Q: The target is a desulfoferrodoxin ferrous iron-binding domain-containing protein from Nitrospirota.

Target sequence: MNRLSSRESPSALEQKHVPAIKAPDTVQAGAWFDVRINVGFMQEHPSTPEHWITKIKLLIDGSEAAESEFKKGGITSSNTVLSIKLASNARLEAIEHCNLHGTWISDPVDIKVT

Starting nanobody, numbered sequentially along the chain: QVQLVESGGGLVQAGGSLRLSCAASGRTLSTYTMGWFRQAPGKEREFVAAINRKDGSTYYADSVKGRFTISRDNAKNTVYLQMNSLKPEDTAVYYCAANDYRMSGYTRTDFDYWGQGTQVTVSS

Structure prediction before any mutation:
Amino acid sequence: MNRLSSRESPSALEQKHVPAIKAPDTVQAGAWFDVRINVGFMQEHPSTPEHWITKIKLLIDGSEAAESEFKKGGITSSNTVLSIKLASNARLEAIEHCNLHGTWISDPVDIKVT
Amino acid sequence: QVQLVESGGGLVQAGGSLRLSCAASGRTLSTYTMGWFRQAPGKEREFVAAINRKDGSTYYADSVKGRFTISRDNAKNTVYLQMNSLKPEDTAVYYCAANDYRMSGYTRTDFDYWGQGTQVTVSS
């Protein structure tokens, strides 16, 4: 599984494949909120019939919670929005699979629950 | 909510320098990750630079690294883009952008608030 190796000088492959998470810093316990996941963290990943992001997974504290599967390259984009709720502080990670460049995991994002 | 107004654009000779300013109002700038994007005619808006609200870390597009510097002045509620060694290919409308969510990405879809833009033209 691939991950960001350098924040200062990410490769072109890392810029397009490391997933990015966008979520609130703090949420209320039991309240629904949105998590946006985009591929990649500095440049958008293309989508063509030959080259696209086939799936995105959300991990909560290292466990798979939800998955979006993209079955049609050139038609589906490289992002998803997943609504979740949390009872306590959690660490979010995203995993994506590219049909040509393999599987990539994001840096973690910590959510505070109040 | 936060309003962003860019200034400092203009016409400059290749090899020259320019400093763009983005004044924020309505909210304190320190609660936002700030970015600069640019859009040349016929092209998509592209990332230029960002400064993360949490740790102050900076990120630069490969095409501007070493030439441009993003900074902020919290007392003036303003973010800057110092542009040195300007090239004709830097010609674009430059946009200031902001986001107050936790984020690990710096593409245009990661930013929620945008300024109107300021034109930078670099002549040969």

A: Every structure and outcome here is a computed prediction, and none rests on measured binding.

Q: The first round is Y106D, in the binder's CDR3 loop, where Y106 makes a backbone-to-backbone hydrogen bond with target F41. Does it give better affinity than the parent sequence has?

A: No, predicted affinity is much poorer, so the parent stays. The variant finds no convincing placement on the target. Aspartate could still make a backbone bond, so the cause may be the loss of the ring or a charge beside hydrophobic F41.

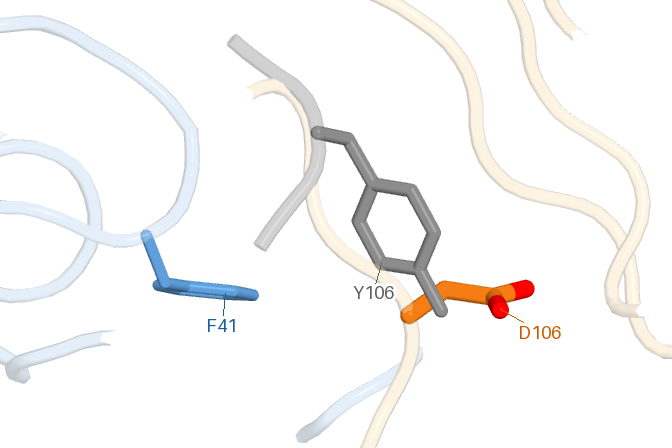
Y106D beside target F41, with the old side chain gray, the new one orange and target residues blue. Here and below, any dashes link polar atoms that lie close in one sampled model; only those that persist from model to model count as bonds in the text.

Q: Binder Y59, in CDR2, grazes target R7, and D112, in CDR3, forms a salt bridge with target K22. Y59V/D112Y: keep or toss?

A: Toss; predicted binding worsens sharply, and the complex becomes uncertain. Tyrosine cannot replace the charge pairing with K22, a plausible cause, though the smaller residue at 59 may also contribute.

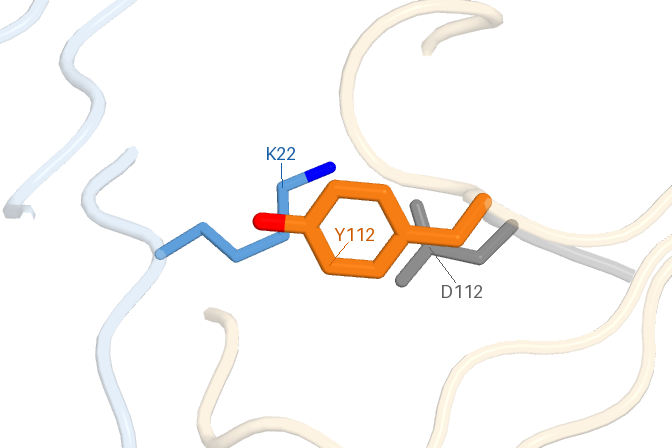
D112Y next to target K22.

Q: In CDR3, Y101 lies against target K22, A23 and P24, while S104 makes backbone-to-backbone and side-chain hydrogen bonds to the main chain of target I21. Does binding survive Y101F/S104T intact?

A: Yes, and it is predicted to improve, making this the parent sequence. Both new residues preserve the old contacts. Binder Y59 now rests on target M42, while binder R102 loses its packing against target D25. Threonine's methyl may steady the extended backbone, and the hydroxyl at 101 looks dispensable, but neither mutation can be credited alone.

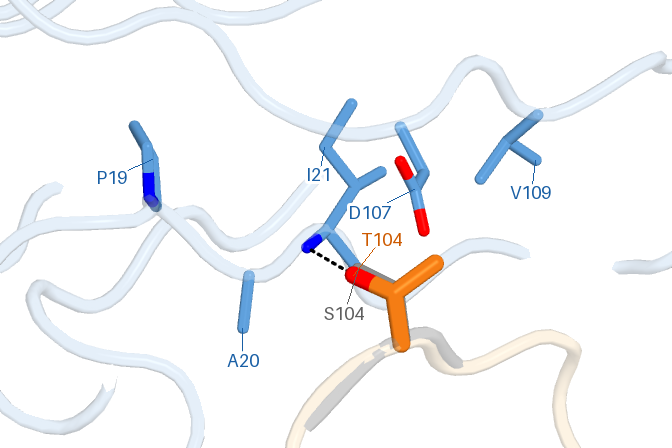
S104T among target P19, A20, I21, D107 and V109.

Q: Binder R53, in CDR2, pairs with target D25, and T107, in CDR3, sits against target M42, Q43 and E44. What would you expect from R53Y/T107I?

A: Expect far weaker binding, with no reliable docking, so the parent is retained. Tyrosine gives up a salt bridge, and isoleucine puts a purely hydrophobic group by polar Q43 and E44. Either could be responsible.

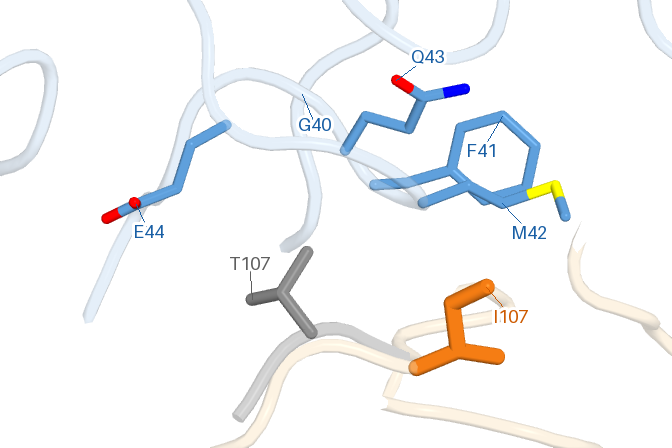
T107I alongside target M42, Q43 and E44.

Q: Two CDR3 residues form salt bridges, R108 with target E44 and D112 with target K22. Report the expected outcome of R108H/D112L.

A: Binding is predicted to be badly impaired, and the pair is dropped. H108 makes no consistent contact, and L112 only brushes K22. Binder M103 also loses its packing on K22, and binder T109 its hydrogen bond to target N38. Removing both charge pairs probably loosens the loop.

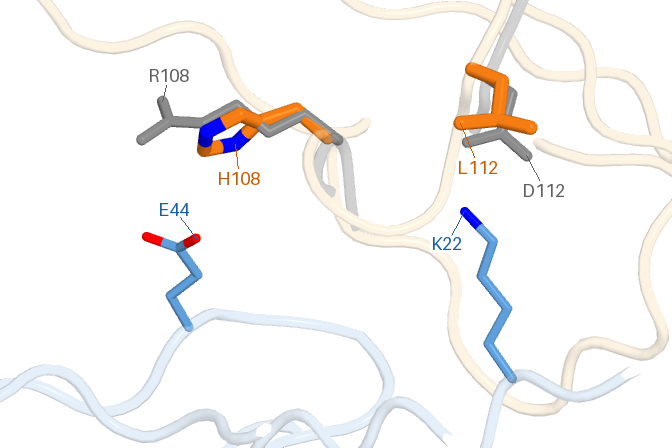
R108H and D112L with target E44 and K22.

Q: Next is D112W alone, replacing that same partner of target K22. Is it likely to make the binder stickier?

A: No, it is predicted to be far less sticky and is discarded. No dependable binding mode emerges. This mutation isolates position 112, and suggests that a bulky neutral ring cannot stand in for a small carboxylate beside the lysine.

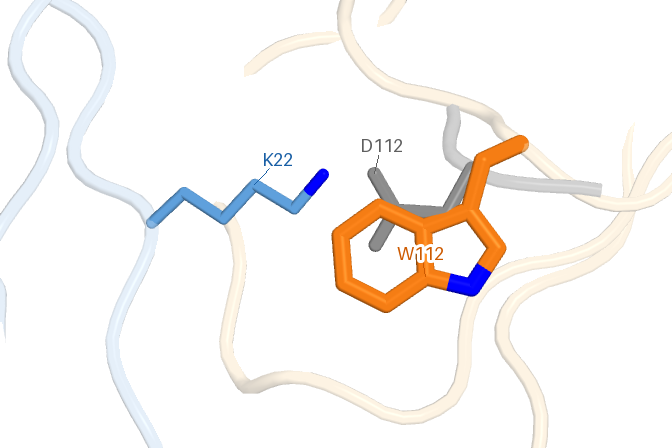
D112W beside target K22.

Q: In CDR3, G105 lightly touches target A20 and F41. Binder D110 hydrogen-bonds to target N38 and, through its backbone, to target K22. Does G105T/D110E give better affinity than the parent?

A: No, computed affinity is much poorer, with the orientation unresolved, and the parent stands. Threonine may crowd a spot suited to glycine, or the longer glutamate may overshoot N38.

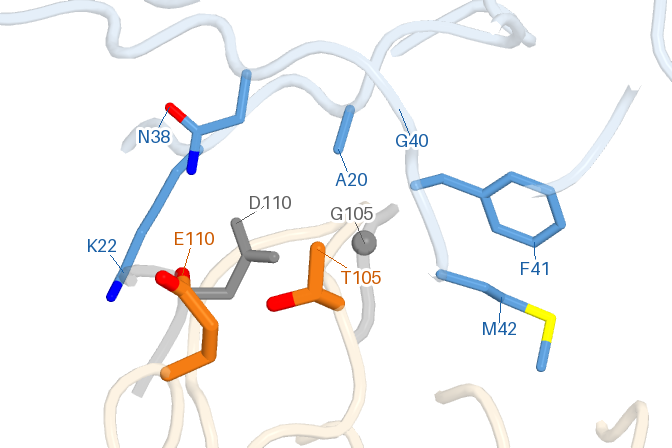
G105T and D110E near target A20, K22, N38 and F41.

Q: CDR3 residue N99 just reaches target K22. In this parent, Y106 packs against target F41 as well as bonding to its backbone. N99R/Y106K: keep or toss?

A: Toss; modelled binding falls steeply, and no trustworthy complex appears. Arginine brings a positive charge toward K22, which should repel it, and position 106 again loses its ring. Both may hurt.

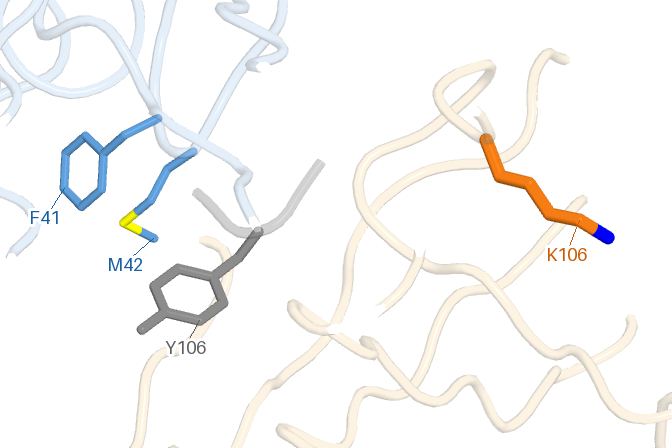
Y106K, laid onto the parent's pose, near target F41 and M42.

Q: Again N99 is at the edge of target K22. Binder R102, in CDR3, has a backbone bond with target A23, a salt bridge with target D25 and packing against target V109. Does binding survive N99D/R102Y?

A: Yes, and the prediction improves, so both mutations enter the parent sequence. D99 packs against K22 and forms a salt bridge with it. Y102 keeps the A23 bond and lies against target D25, V109 and D110.

Elsewhere, binder K54 pairs with target D25, binder D112 adds a salt bridge to target R36, and binder Y59 trades target M42 for a hydrogen bond to target R7. A second carboxylate at K22 is an appealing explanation, though the two mutations are not separated.

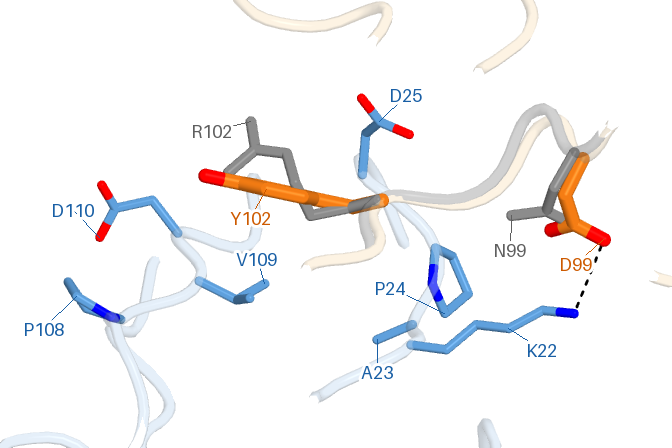
N99D and R102Y with target K22, A23, D25, V109 and D110.

Q: Binder D110 bonds to target K22 and N38, and D112 now bridges target K22 and R36. What would you expect from D110E/D112Y?

A: Expect much weaker binding, so neither is kept. The nanobody shifts position, and neither new residue holds a lasting contact. Binder Y59 loses its bond to target R7, and binder R108 its bridge to target E44. The two aspartates probably help hold the loop in register.

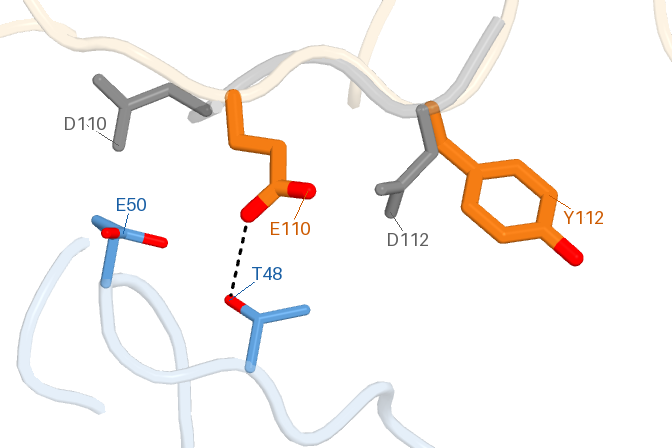
D110E and D112Y, with the parent laid onto the new pose, near target T48 and E50.

Q: Binder D100, in CDR3, makes only glancing contact with target D25. Report the expected outcome of D100E.

A: Binding is likely impaired relative to the parent, which stays. E100 has no persistent target contact. So small a contact change does not explain the predicted loss; perhaps aspartate helps shape the loop.

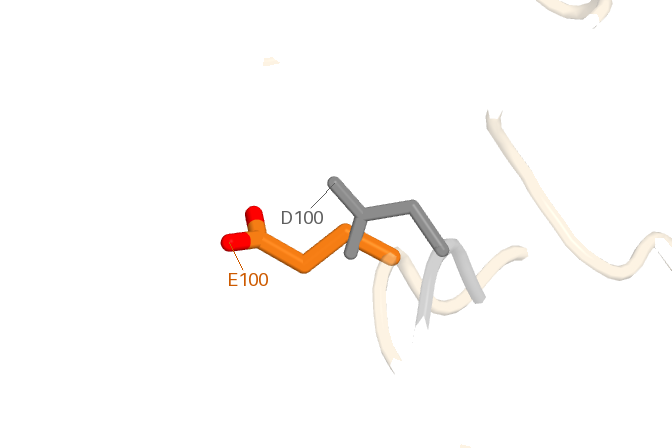
D100E, with no target residue close enough to be drawn.

Q: Binder T104 holds the backbone of target I21 through two kinds of hydrogen bond, and D112 pairs with target K22 and R36. Is T104Y/D112E likely to make the binder stickier?

A: No, it is predicted to be much less sticky and is set aside, with no credible pose. Tyrosine probably cannot fit where a short hydroxyl side chain reaches the target backbone. Glutamate preserves the charge at 112, but its extra length may matter too.

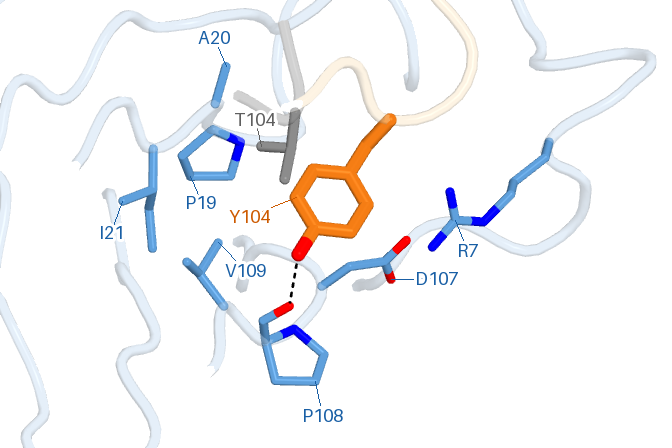
T104Y among target R7, P19, A20, I21 and V109.

Q: Binder Y59 currently hydrogen-bonds to target R7 and packs against both R7 and target F41. Does Y59D give better affinity?

A: No, predicted affinity is far poorer, the docking is uncertain, and tyrosine stays. An acid near arginine might seem attractive, but aspartate is probably too short and polar to cover the surface that the ring does.

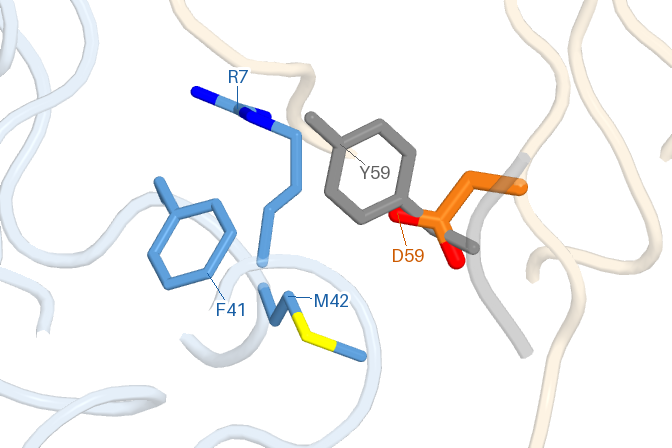
Y59D near target R7, F41 and M42.

Q: Binder F101 rests on target K22, A23 and P24. Binder Y102 bonds to the A23 backbone and contacts target D25, V109 and D110. F101W/Y102P: keep or toss?

A: Toss; computed binding is much worse, without a well-defined complex. Proline lacks a backbone NH and restricts the chain, which could break the pairing with A23. Tryptophan may also be too large for its site.

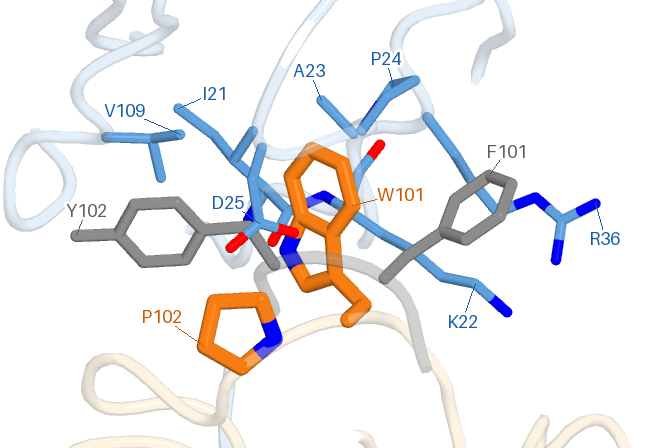
F101W and Y102P, laid onto the parent's pose, along target K22, A23, P24, D25 and V109.

Q: Binder Y59 touches target R7 and F41, and Y106 also meets F41, through packing and a backbone bond. Does binding survive Y59K/Y106H intact?

A: No, it is predicted to weaken greatly, leaving the parent in place. The binder's position cannot be pinned down. Both tyrosines around F41 go at once, and every replacement at 106 so far accompanies a large loss, hinting that even histidine's smaller ring is inadequate.

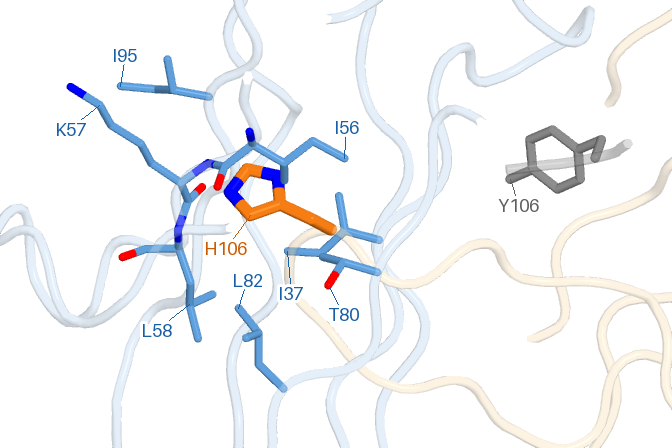
Y106H, laid onto the parent's pose, with target I37, I56, L58 and L82 among the residues drawn.

Q: Binder T104 bonds to the main chain of target I21, and binder D110 to target K22 and N38. What would you expect from T104S/D110S?

A: Expect weaker binding, so the parent is unchanged. S104 keeps both I21 bonds. S110 retains the backbone bond to K22 but loses N38, which binder T107 picks up. The cost may come from losing the carboxylate, the threonine methyl, or both.

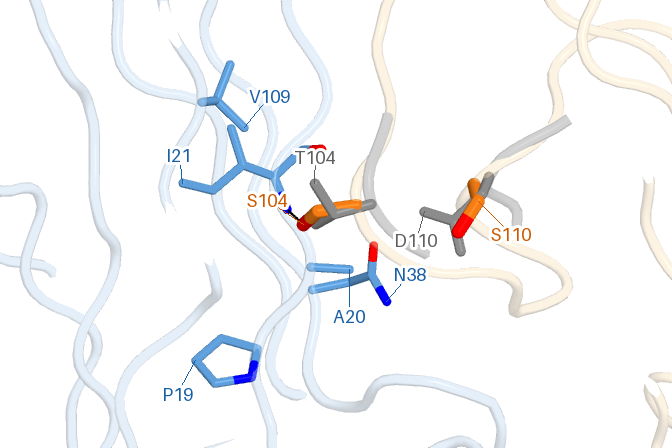
T104S and D110S near target A20, I21, N38 and V109.

Q: Binder Y102 has its backbone bond with target A23 and its ring against target D25, V109 and D110. Report the expected outcome of Y102N.

A: Binding is likely improved, and this becomes the parent sequence. N102 keeps the A23 bond and V109 packing, and adds a hydrogen bond to the backbone of target D110. Binder Y59 regains target M42. The predicted gain belongs to this one mutation, suggesting that a compact, well-placed amide suits the site better than a large ring.

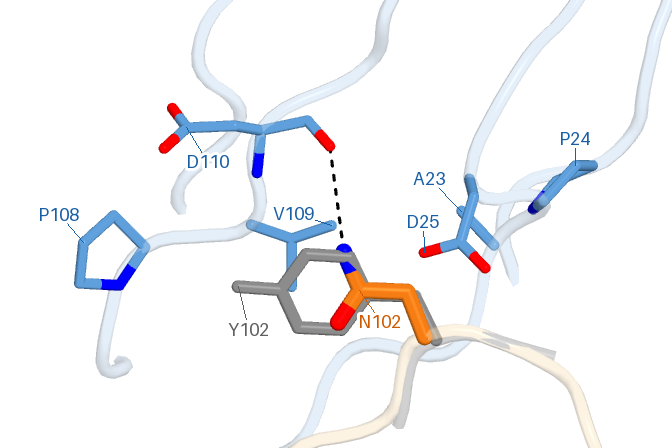
Y102N beside target A23, D25, V109 and D110.

Q: Binder Y59 now lies against target F41 and M42, and F101 against target K22, A23 and P24. Is Y59R/F101Y likely to make the binder stickier?

A: No, predicted binding is about the same, so the parent is kept. R59 preserves the packing and adds a hydrogen bond to the backbone of target R7. Y101 makes the same contacts as phenylalanine, while binder Y106 loses its packing on F41. Arginine's long chain can apparently do the ring's job at 59, although opposing effects may cancel.

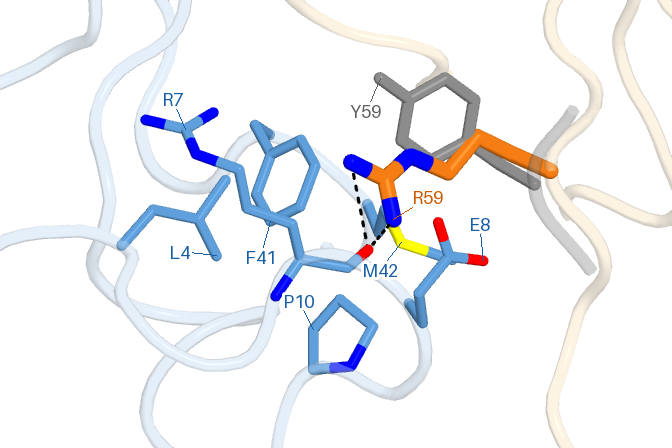
Y59R near target R7, E8, F41 and M42.

Q: Which design is best overall?

A: It carries N99D/Y101F/R102N/S104T relative to the start. It is predicted to bind far better than the starting nanobody, with a confidently modelled interface.

Final sequence: QVQLVESGGGLVQAGGSLRLSCAASGRTLSTYTMGWFRQAPGKEREFVAAINRKDGSTYYADSVKGRFTISRDNAKNTVYLQMNSLKPEDTAVYYCAADDFNMTGYTRTDFDYWGQGTQVTVSS

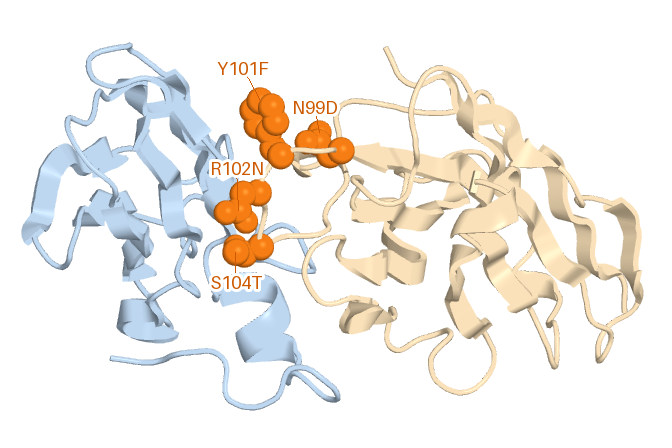
The final complex, with the target pale blue, the binder pale orange and side chains that differ from the start as orange spheres.

Q: What does this target want from a binder?

A: The predictions favor a CDR3 that pairs its backbone with target I21, A23 and F41, through binder positions 104, 102 and 106. The preferred side chains are a small hydroxyl-bearing one at 104, asparagine at 102 and tyrosine at 106, with phenylalanine or tyrosine at 101 over target K22 to P24.

They also favor complementary charges: binder aspartates 99 and 112 around target K22, with 112 also reaching R36, binder R53 and K54 at target D25, and binder R108 at target E44. Binder D110 and T109 hydrogen-bond to target N38. Position 59 seems to need enough length to cover target F41 and M42. Framework residues F47, D62 and K65 add contacts with target M42, Q15 and E8, though their importance is untested.

The clearest things to avoid, from single mutations, are aspartate at binder 59 or 106, tryptophan at 112 and glutamate at 100. Paired mutations add more tentative warnings against proline at 102, bulk at 104 or 105, positive charge at 99, lengthening the aspartates at 110 and 112, and giving up the arginines at 53 and 108.